Student: A tryptophan, the bulkiest of residues, sits on a helix in this site on DNA gyrase inhibitor.

The target is: MIIIDKKNLYLEQLRPFRMAYVRQTGPYGPSNMQTMERLKQWANQKELLKEDAILYGIPQDDPRITMPEHCRYDACIVISDDFNLEQEPGLDISLGKSPSGNYLTITIPHTVEGIQKAWNEMIPQLHLNGYRMDNTKPVIERYCLPLLDQHLCELCIPVTTD

The starting 86-residue minibinder is: RRPLSEEARELMRRAAVFFRNASDSADAIFAGYAPLFIKQLLTFFLFDGDDDDEDFIDLLRRVVDDGVITPEEREEIIDELERFLQ

Predicted structure:
Amino acid sequence: MIIIDKKNLYLEQLRPFRMAYVRQTGPYGPSNMQTMERLKQWANQKELLKEDAILYGIPQDDPRITMPEHCRYDACIVISDDFNLEQEPGLDISLGKSPSGNYLTITIPHTVEGIQKAWNEMIPQLHLNGYRMDNTKPVIERYCLPLLDQHLCELCIPVTTD
Amino acid sequence: RRPLSEEARELMRRAAVFFRNASDSADAIFAGYAPLFIKQLLTFFLFDGDDDDEDFIDLLRRVVDDGVITPEEREEIIDELERFLQ
Repeated sequence: MIIIDKKNLYLEQLRPFRMAYVRQTGPYGPSNMQTMERLKQWANQKELLKEDAILYGIPQDDPRITMPEHCRYDACIVISDDFNLEQEPGLDISLGKSPSGNYLTITIPHTVEGIQKAWNEMIPQLHLNGYRMDNTKPVIERYCLPLLDQHLCELCIPVTTD
Repeated sequence: RRPLSEEARELMRRAAVFFRNASDSADAIFAGYAPLFIKQLLTFFLFDGDDDDEDFIDLLRRVVDDGVITPEEREEIIDELERFLQ
């Protein structure tokens, strides 16, 4: 077990899960939050927002190299293998699989300042511990109910070894 | 000041759109990419900038050192990016 022991930072190997998701295409920003709220409303109607629900916010495209009008944000919820999607007028729900592989996961206060400091402080430390950010994969924001009750969320950063 | 290349102008445009769409809400995705954008901009100006860019370079360095982008610094960054795009 490799633990990067500060501020709830640890190495995690994510397994792929089935997901239902809503995609927004366009500049990242307030529309991401609106998209997540639409997914949550749908998930609530389907009784998917249980105590063990896991939601993902995924910016599929790197805004540093992608035209803003082509950036895709996926608001996602993990679903069981036997979930059947029925058509939803007015809302494009799709099925897919969650990202998988090696991630550095950090538990953070749900604040812009805390997340910014985590990014600024951790990238050099990753190199010192033999890891690099994998720029071929998106960063993930993960929401689990126990952490949300503490006003926390998780940032999952894809990593690779030197 | 010499004209920016098309590639530099695209970078400035993407950054301007990104920072203009930022909100004060706790959006980990914005917060995660904002420092990466700042470092990319700083790298560009350190290698390809003119002498007149020193004030913007100092702003970008301060943001990197602090690890936090204040609403005032966000406005300054947007103003400078739009100036370059004129």

How do they meet?

Tutor: That tryptophan is W119. The binder's first two helices and nearby loops lie against its helix and the target loop around P63 and R64. All structures and outcomes here are computed predictions, not measurements. Each round alters the parent sequence, the best design so far.

Student: Round 1 is V17A+G67L+V68T+I69V. V17, in helix 1, touches target P27 and P68. In a binder loop, G67 grazes target N120, V68 meets E113 and K117, and I69's backbone hydrogen-bonds to Q116.

Tutor: The predicted effect is neutral, so the parent sequence stays. L67 gains a backbone hydrogen bond to target N120 and T68 meets Q116, but A17 loses P27 and V69 its bond. Gains and losses may cancel.

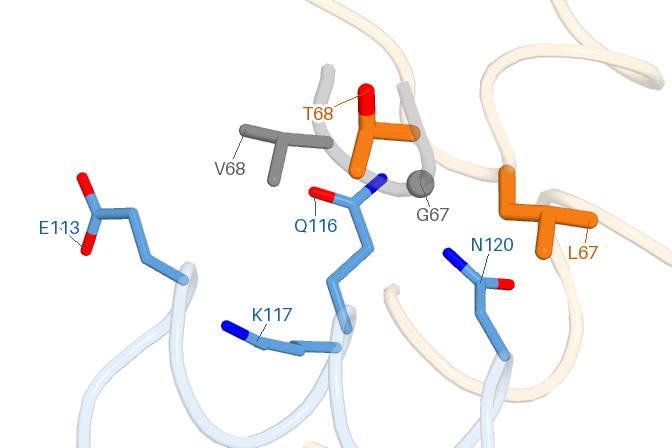
V68T and G67L near target Q116 and N120, with old side chains gray, new ones orange and target residues blue. Each close-up shows one of several predicted models, with close polar atoms joined by dashes; the text counts only contacts that most of the models share.

Student: Round 2 is Q40D+V68I. Q40, in helix 2, rests against target R64, and V68 against target E113 and K117.

Tutor: The predicted effect is positive, and both carry forward. D40 forms a salt bridge with R64, while I68 only skims the target. Pairing opposite charges is the likelier cause, though neither substitution is tested alone.

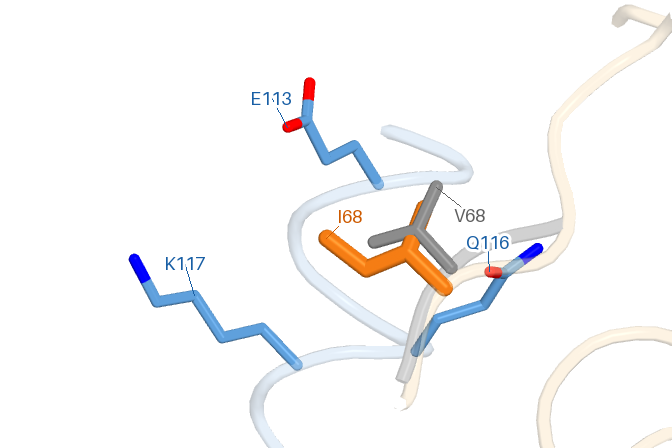
V68I beside target E113, Q116 and K117.

Student: What about round 3, R14Q+I69H? R14, in helix 1, lies along target R64 and I65, hydrogen-bonding to R64's backbone. I69 bonds to target Q116.

Tutor: A strongly negative prediction. Q14 bonds to target T66's backbone instead, and H69 loses the Q116 bond. Either loss could matter; glutamine lacks arginine's reach.

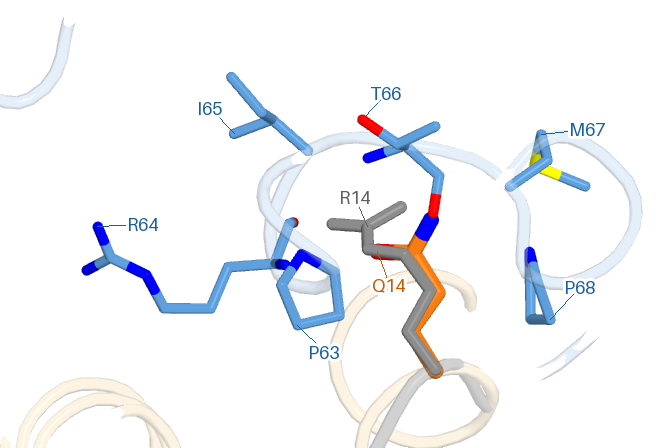
R14Q beside target R64, I65 and T66.

Student: Round 4 is L36V+I68V. L36, in helix 2, touches target R64, and I68 brushes target E113 and Q116.

Tutor: The predicted effect is strongly negative. V36 still touches R64 and V68 grazes target N120, so contacts don't explain it. Valine's poorer fit in helices might.

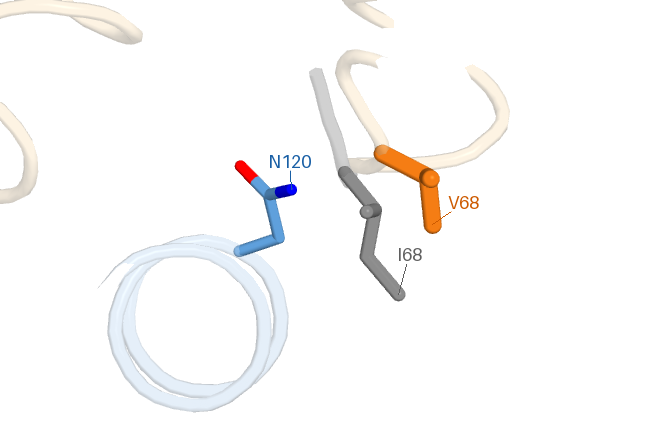
I68V near target N120, with the old binder overlaid on the new pose.

Student: And round 5, S25D+I29V? Loop residue S25 meets target M33; I29, in helix 2, meets target Y28, P59 and Y73.

Tutor: Essentially no change is predicted, and neither is kept. Both new residues retain those partners, which may be why.

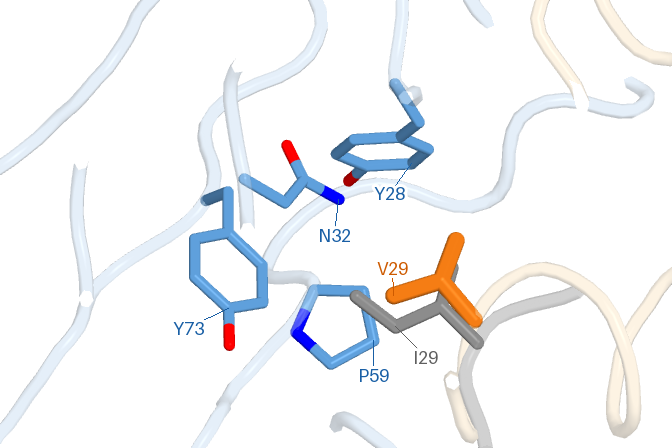
I29V among target Y28, P59 and Y73.

Student: Round 6 is D27N+I29L+A31R+Y33F. Loop residue D27 sits near target E141, a like charge. Along helix 2, I29 touches target Y28, P59 and Y73, A31 touches I115 and Q116, and Y33 touches P59, D62 and P63.

Tutor: Here the prediction is negative. N27 removes the like charge and F33 keeps its partners, but L29 shifts toward target V139 and E141, and R31 toward V112. Those shifts may outweigh any relief from repulsion.

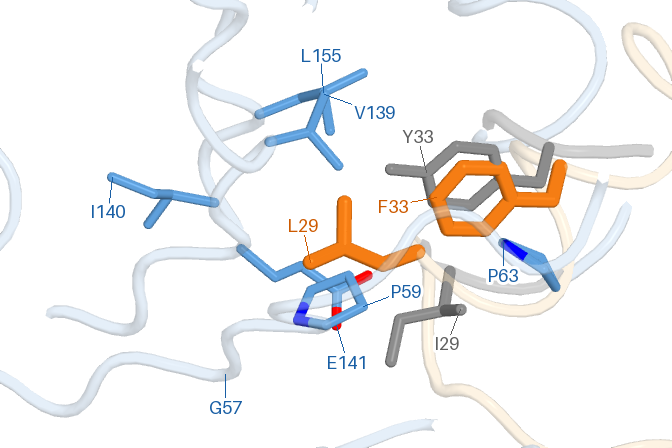
I29L and Y33F near target P59, P63, V139 and E141.

Student: Round 7 is F18Y+I69R. F18, in helix 1, leans on target P63, and I69 has its Q116 bond.

Tutor: The predicted effect is negative. Y18 stays on P63, but R69 loses steady contact and the binder shifts, separating V17 from target P27 and I29 from P59. The cost seems spread across the interface.

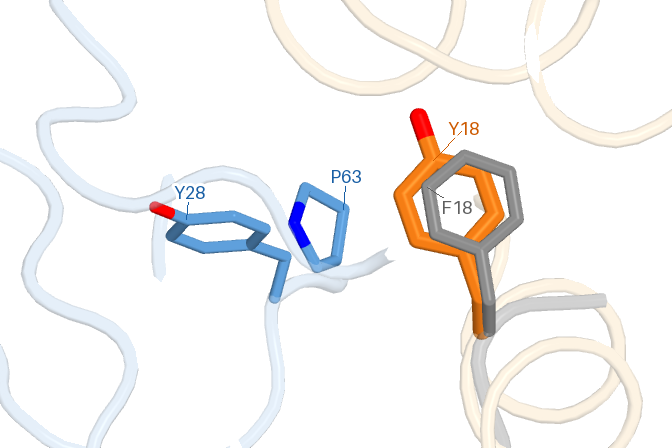
F18Y beside target Y28 and P63.

Student: How does round 8, S25I+F37Y, fare? S25 touches target M33, and F37, in helix 2, covers target P63 and R64.

Tutor: Its predicted effect is strongly negative, although Y37 adds hydrogen bonds to both partners' backbones. I25 leaves M33, and binder A28 loses target I115. Perhaps the new bonds don't repay burying a hydroxyl, but S25I could equally be responsible.

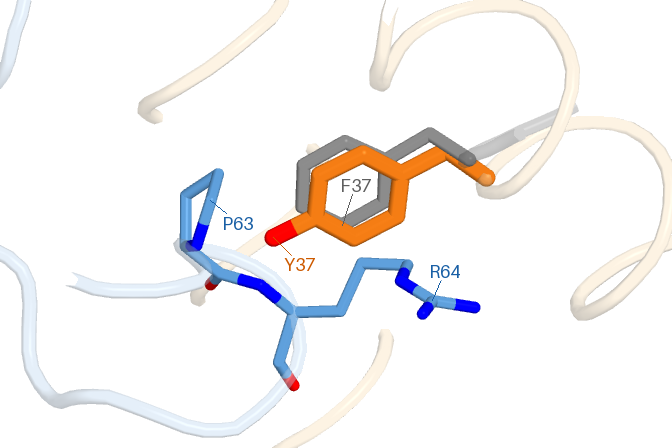
F37Y against target P63 and R64.

Student: Round 9 is G32F+P35F, both in helix 2. G32 hardly reaches target W119, and P35 has no lasting contact.

Tutor: This is predicted to be positive, and both join the parent sequence. F32 nestles against target W119, M133 and V139, while F35 meets N120. Covering that hydrophobic patch probably helps, and replacing glycine and proline may also steady the helix.

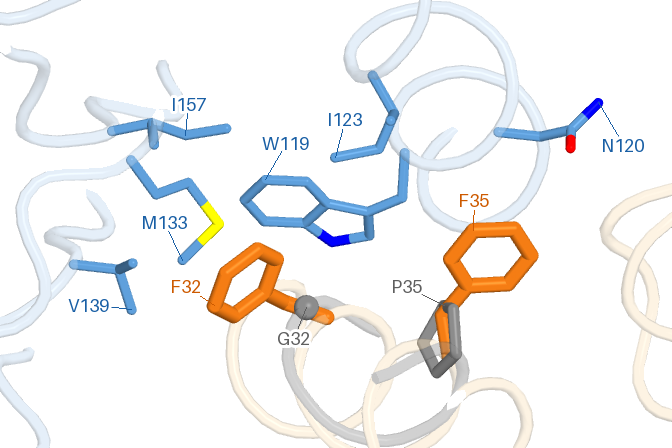
G32F and P35F near target W119, N120, M133 and V139.

Student: Round 10 is D27E+A31E+F32Y+I69M. D27 neighbors target E141, A31 now only grazes the W119 helix, F32 covers that patch, and I69 bonds to Q116.

Tutor: The prediction is neutral, so nothing is adopted. E27 meets target M33, E31 meets I115, and Y32 stays on the patch, reaching I157. M69 keeps the backbone bond. Preserving the ring and that bond may be enough.

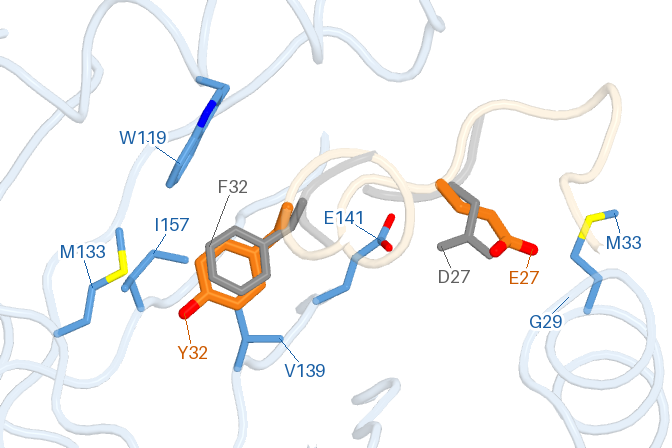
F32Y and D27E near target M33, W119, M133 and E141.

Student: Round 11 is V17G+F32Y+Y33Q+F37H. V17 touches target P27 and P68, F32 the patch, and Y33 and F37 the P63 loop.

Tutor: A large negative effect is predicted. The binder has no reliable placement, so new contacts can't be read. Stripping away so much nonpolar surface is a plausible cause; F32Y, tolerated earlier, is less suspect.

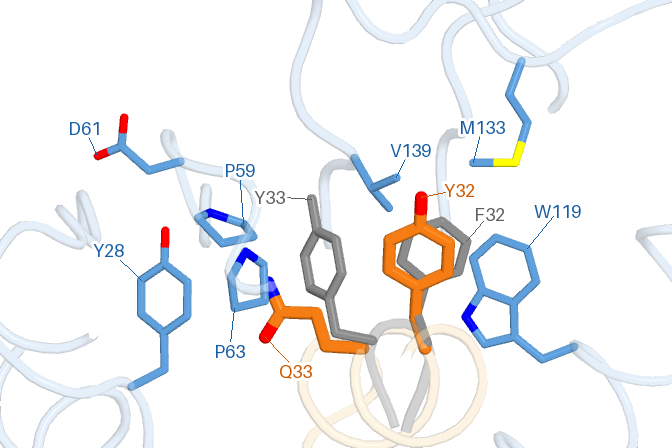
Y33Q and F32Y with target P59, P63, W119 and M133.

Student: What of round 12, Y33E+I68V? Y33 contacts target P59, D62, P63 and V139, while I68 skims Q116.

Tutor: The predicted effect is sharply negative. E33 retains only P63 and puts a negative charge beside target D62; V68 still skims Q116. Repulsion and the missing ring are likely causes, though I68V also features in round 4's drop.

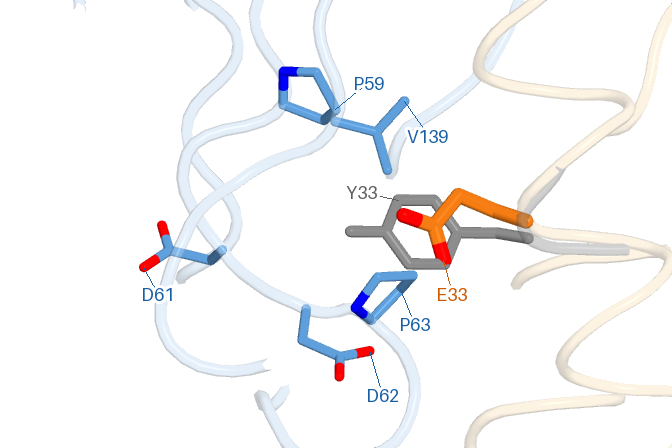
Y33E beside target P59, D62 and P63.

Student: Round 13 is A26P+A28P+F35E+E54Q. Loop residue A26 touches target H110 and T111; A28, starting helix 2, touches target I115, E141 and L155. Both make backbone hydrogen bonds. F35 meets target N120, and E54, in helix 3, has no steady partner.

Tutor: The prediction is positive, and all four carry forward. Those hydrogen bonds go, but P26 adds target V112, P28 keeps I115 and E141, and E35 lies against W119. Q54 stays clear. The prolines may stiffen the turn into helix 2, though their share can't be separated.

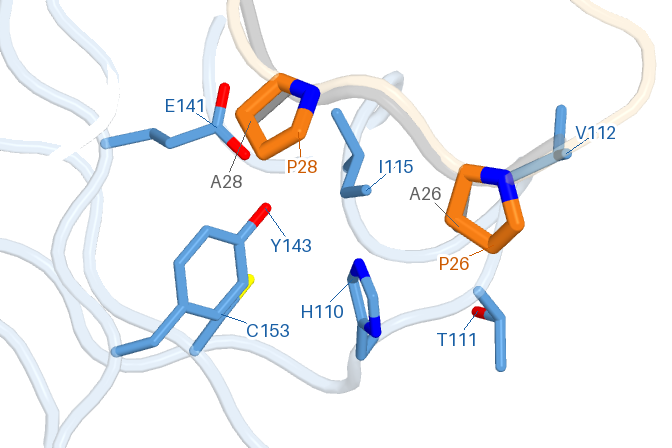
A28P and A26P near target H110, V112, I115 and E141.

Student: Round 14 is S23P+E35F. Loop residue S23 brushes target P30 and M33, and E35 touches W119.

Tutor: Neutral in the predictions, leaving the parent sequence as it is. P23 meets target G29 and F35 meets Q116, but binder S25 and A31 lose contacts, perhaps an even trade.

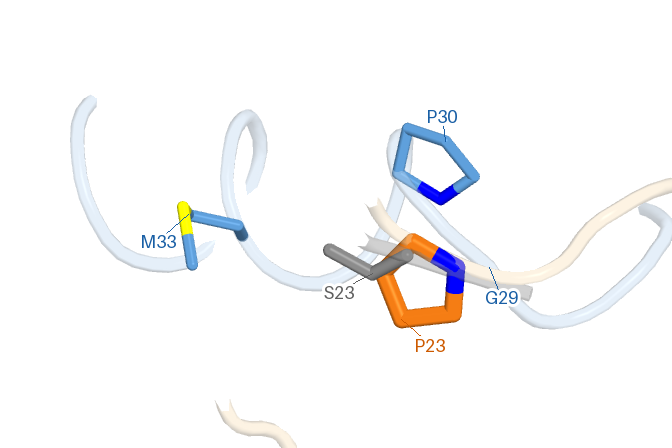
S23P beside target G29, P30 and M33.

Student: And round 15, N21L+A31T+E35D+D65E? N21, in helix 1, skims target P27 through P30. A31 touches target I115 and Q116, E35 touches W119, and D65, in helix 3, grazes N120.

Tutor: The predicted effect is negligible, and none is kept. L21 settles on target P27 and P30, T31 adds W119, D35 hydrogen-bonds to it, and E65 sits free. Contacts lost by binder S25, P26 and P28 may offset the gains.

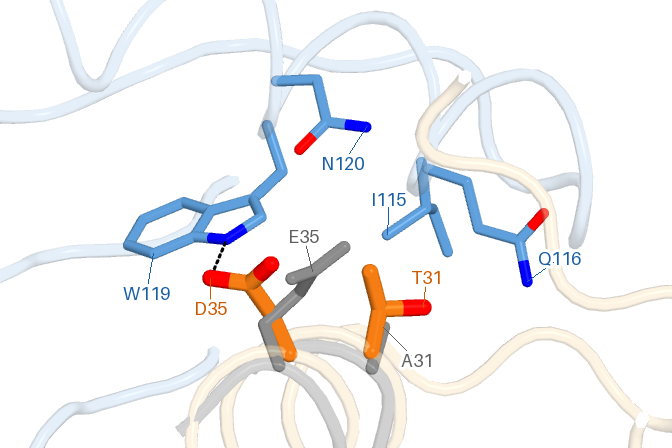
A31T and E35D near target I115, Q116 and W119.

Student: Round 16 is F32E+L36Q. F32 contacts target W119, M133, V139 and I157, and L36 rests on R64.

Tutor: It comes out strongly negative in the prediction. E32 loses M133 and I157, while Q36 gains a hydrogen bond to R64. A charge on a greasy patch is probably costly, and losing leucine may hurt too.

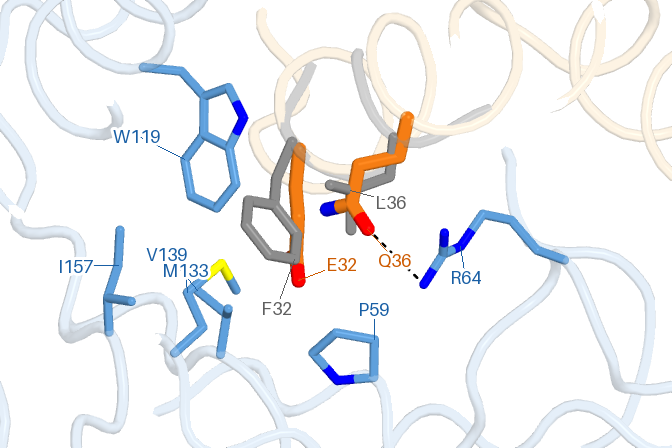
F32E and L36Q near target R64, W119, M133 and I157.

Student: Round 17 is R14Q+F32I. R14 holds target R64 and I65, and F32 covers the same patch.

Tutor: The predicted effect is negative. Q14 again switches to target T66's backbone, and I32 touches only W119 and L155. Isoleucine may be too small to span the patch, but R14Q could also account for the decline.

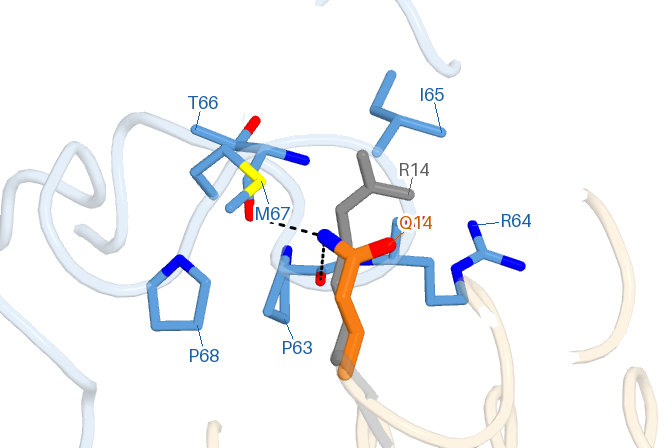
R14Q alongside target R64, I65 and T66.

Student: Which design comes out best overall?

Tutor: The one from round 13, carrying A26P+A28P+G32F+P35E+Q40D+E54Q+V68I. Its predicted improvement over the start is large, and its interface is confidently modelled.

Its sequence is: RRPLSEEARELMRRAAVFFRNASDSPDPIFAFYAELFIKDLLTFFLFDGDDDDQDFIDLLRRVVDDGIITPEEREEIIDELERFLQ

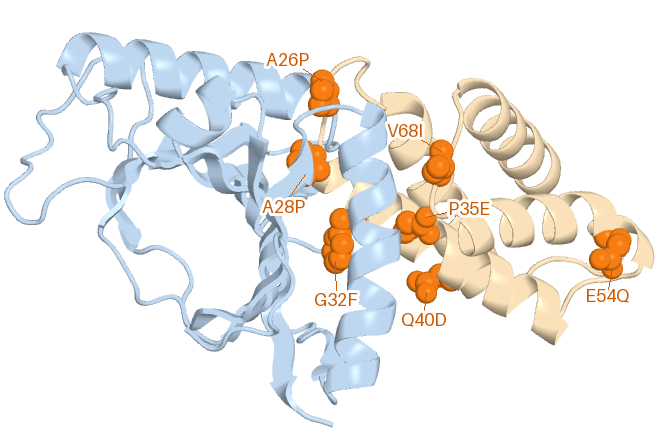
The final complex, with the target pale blue, the binder pale orange and side chains that differ from the start as orange spheres.

Student: So what does this target want from a binder?

Tutor: The predictions favor an aromatic ring at binder position 32 over target W119, M133 and V139. Around the target's P63 and R64 loop, they favor R14, rings at 33 and 37, L36 and an acid at 40. Prolines suit 26 and 28, position 69 should preserve its backbone bond to target Q116, and 35 seems tolerant.

They disfavor acids at 32 or 33, histidine or arginine at 69, and replacing R14, L36 or F37, even when new hydrogen bonds appear. Since the substitutions all come in groups, each preference remains an inference.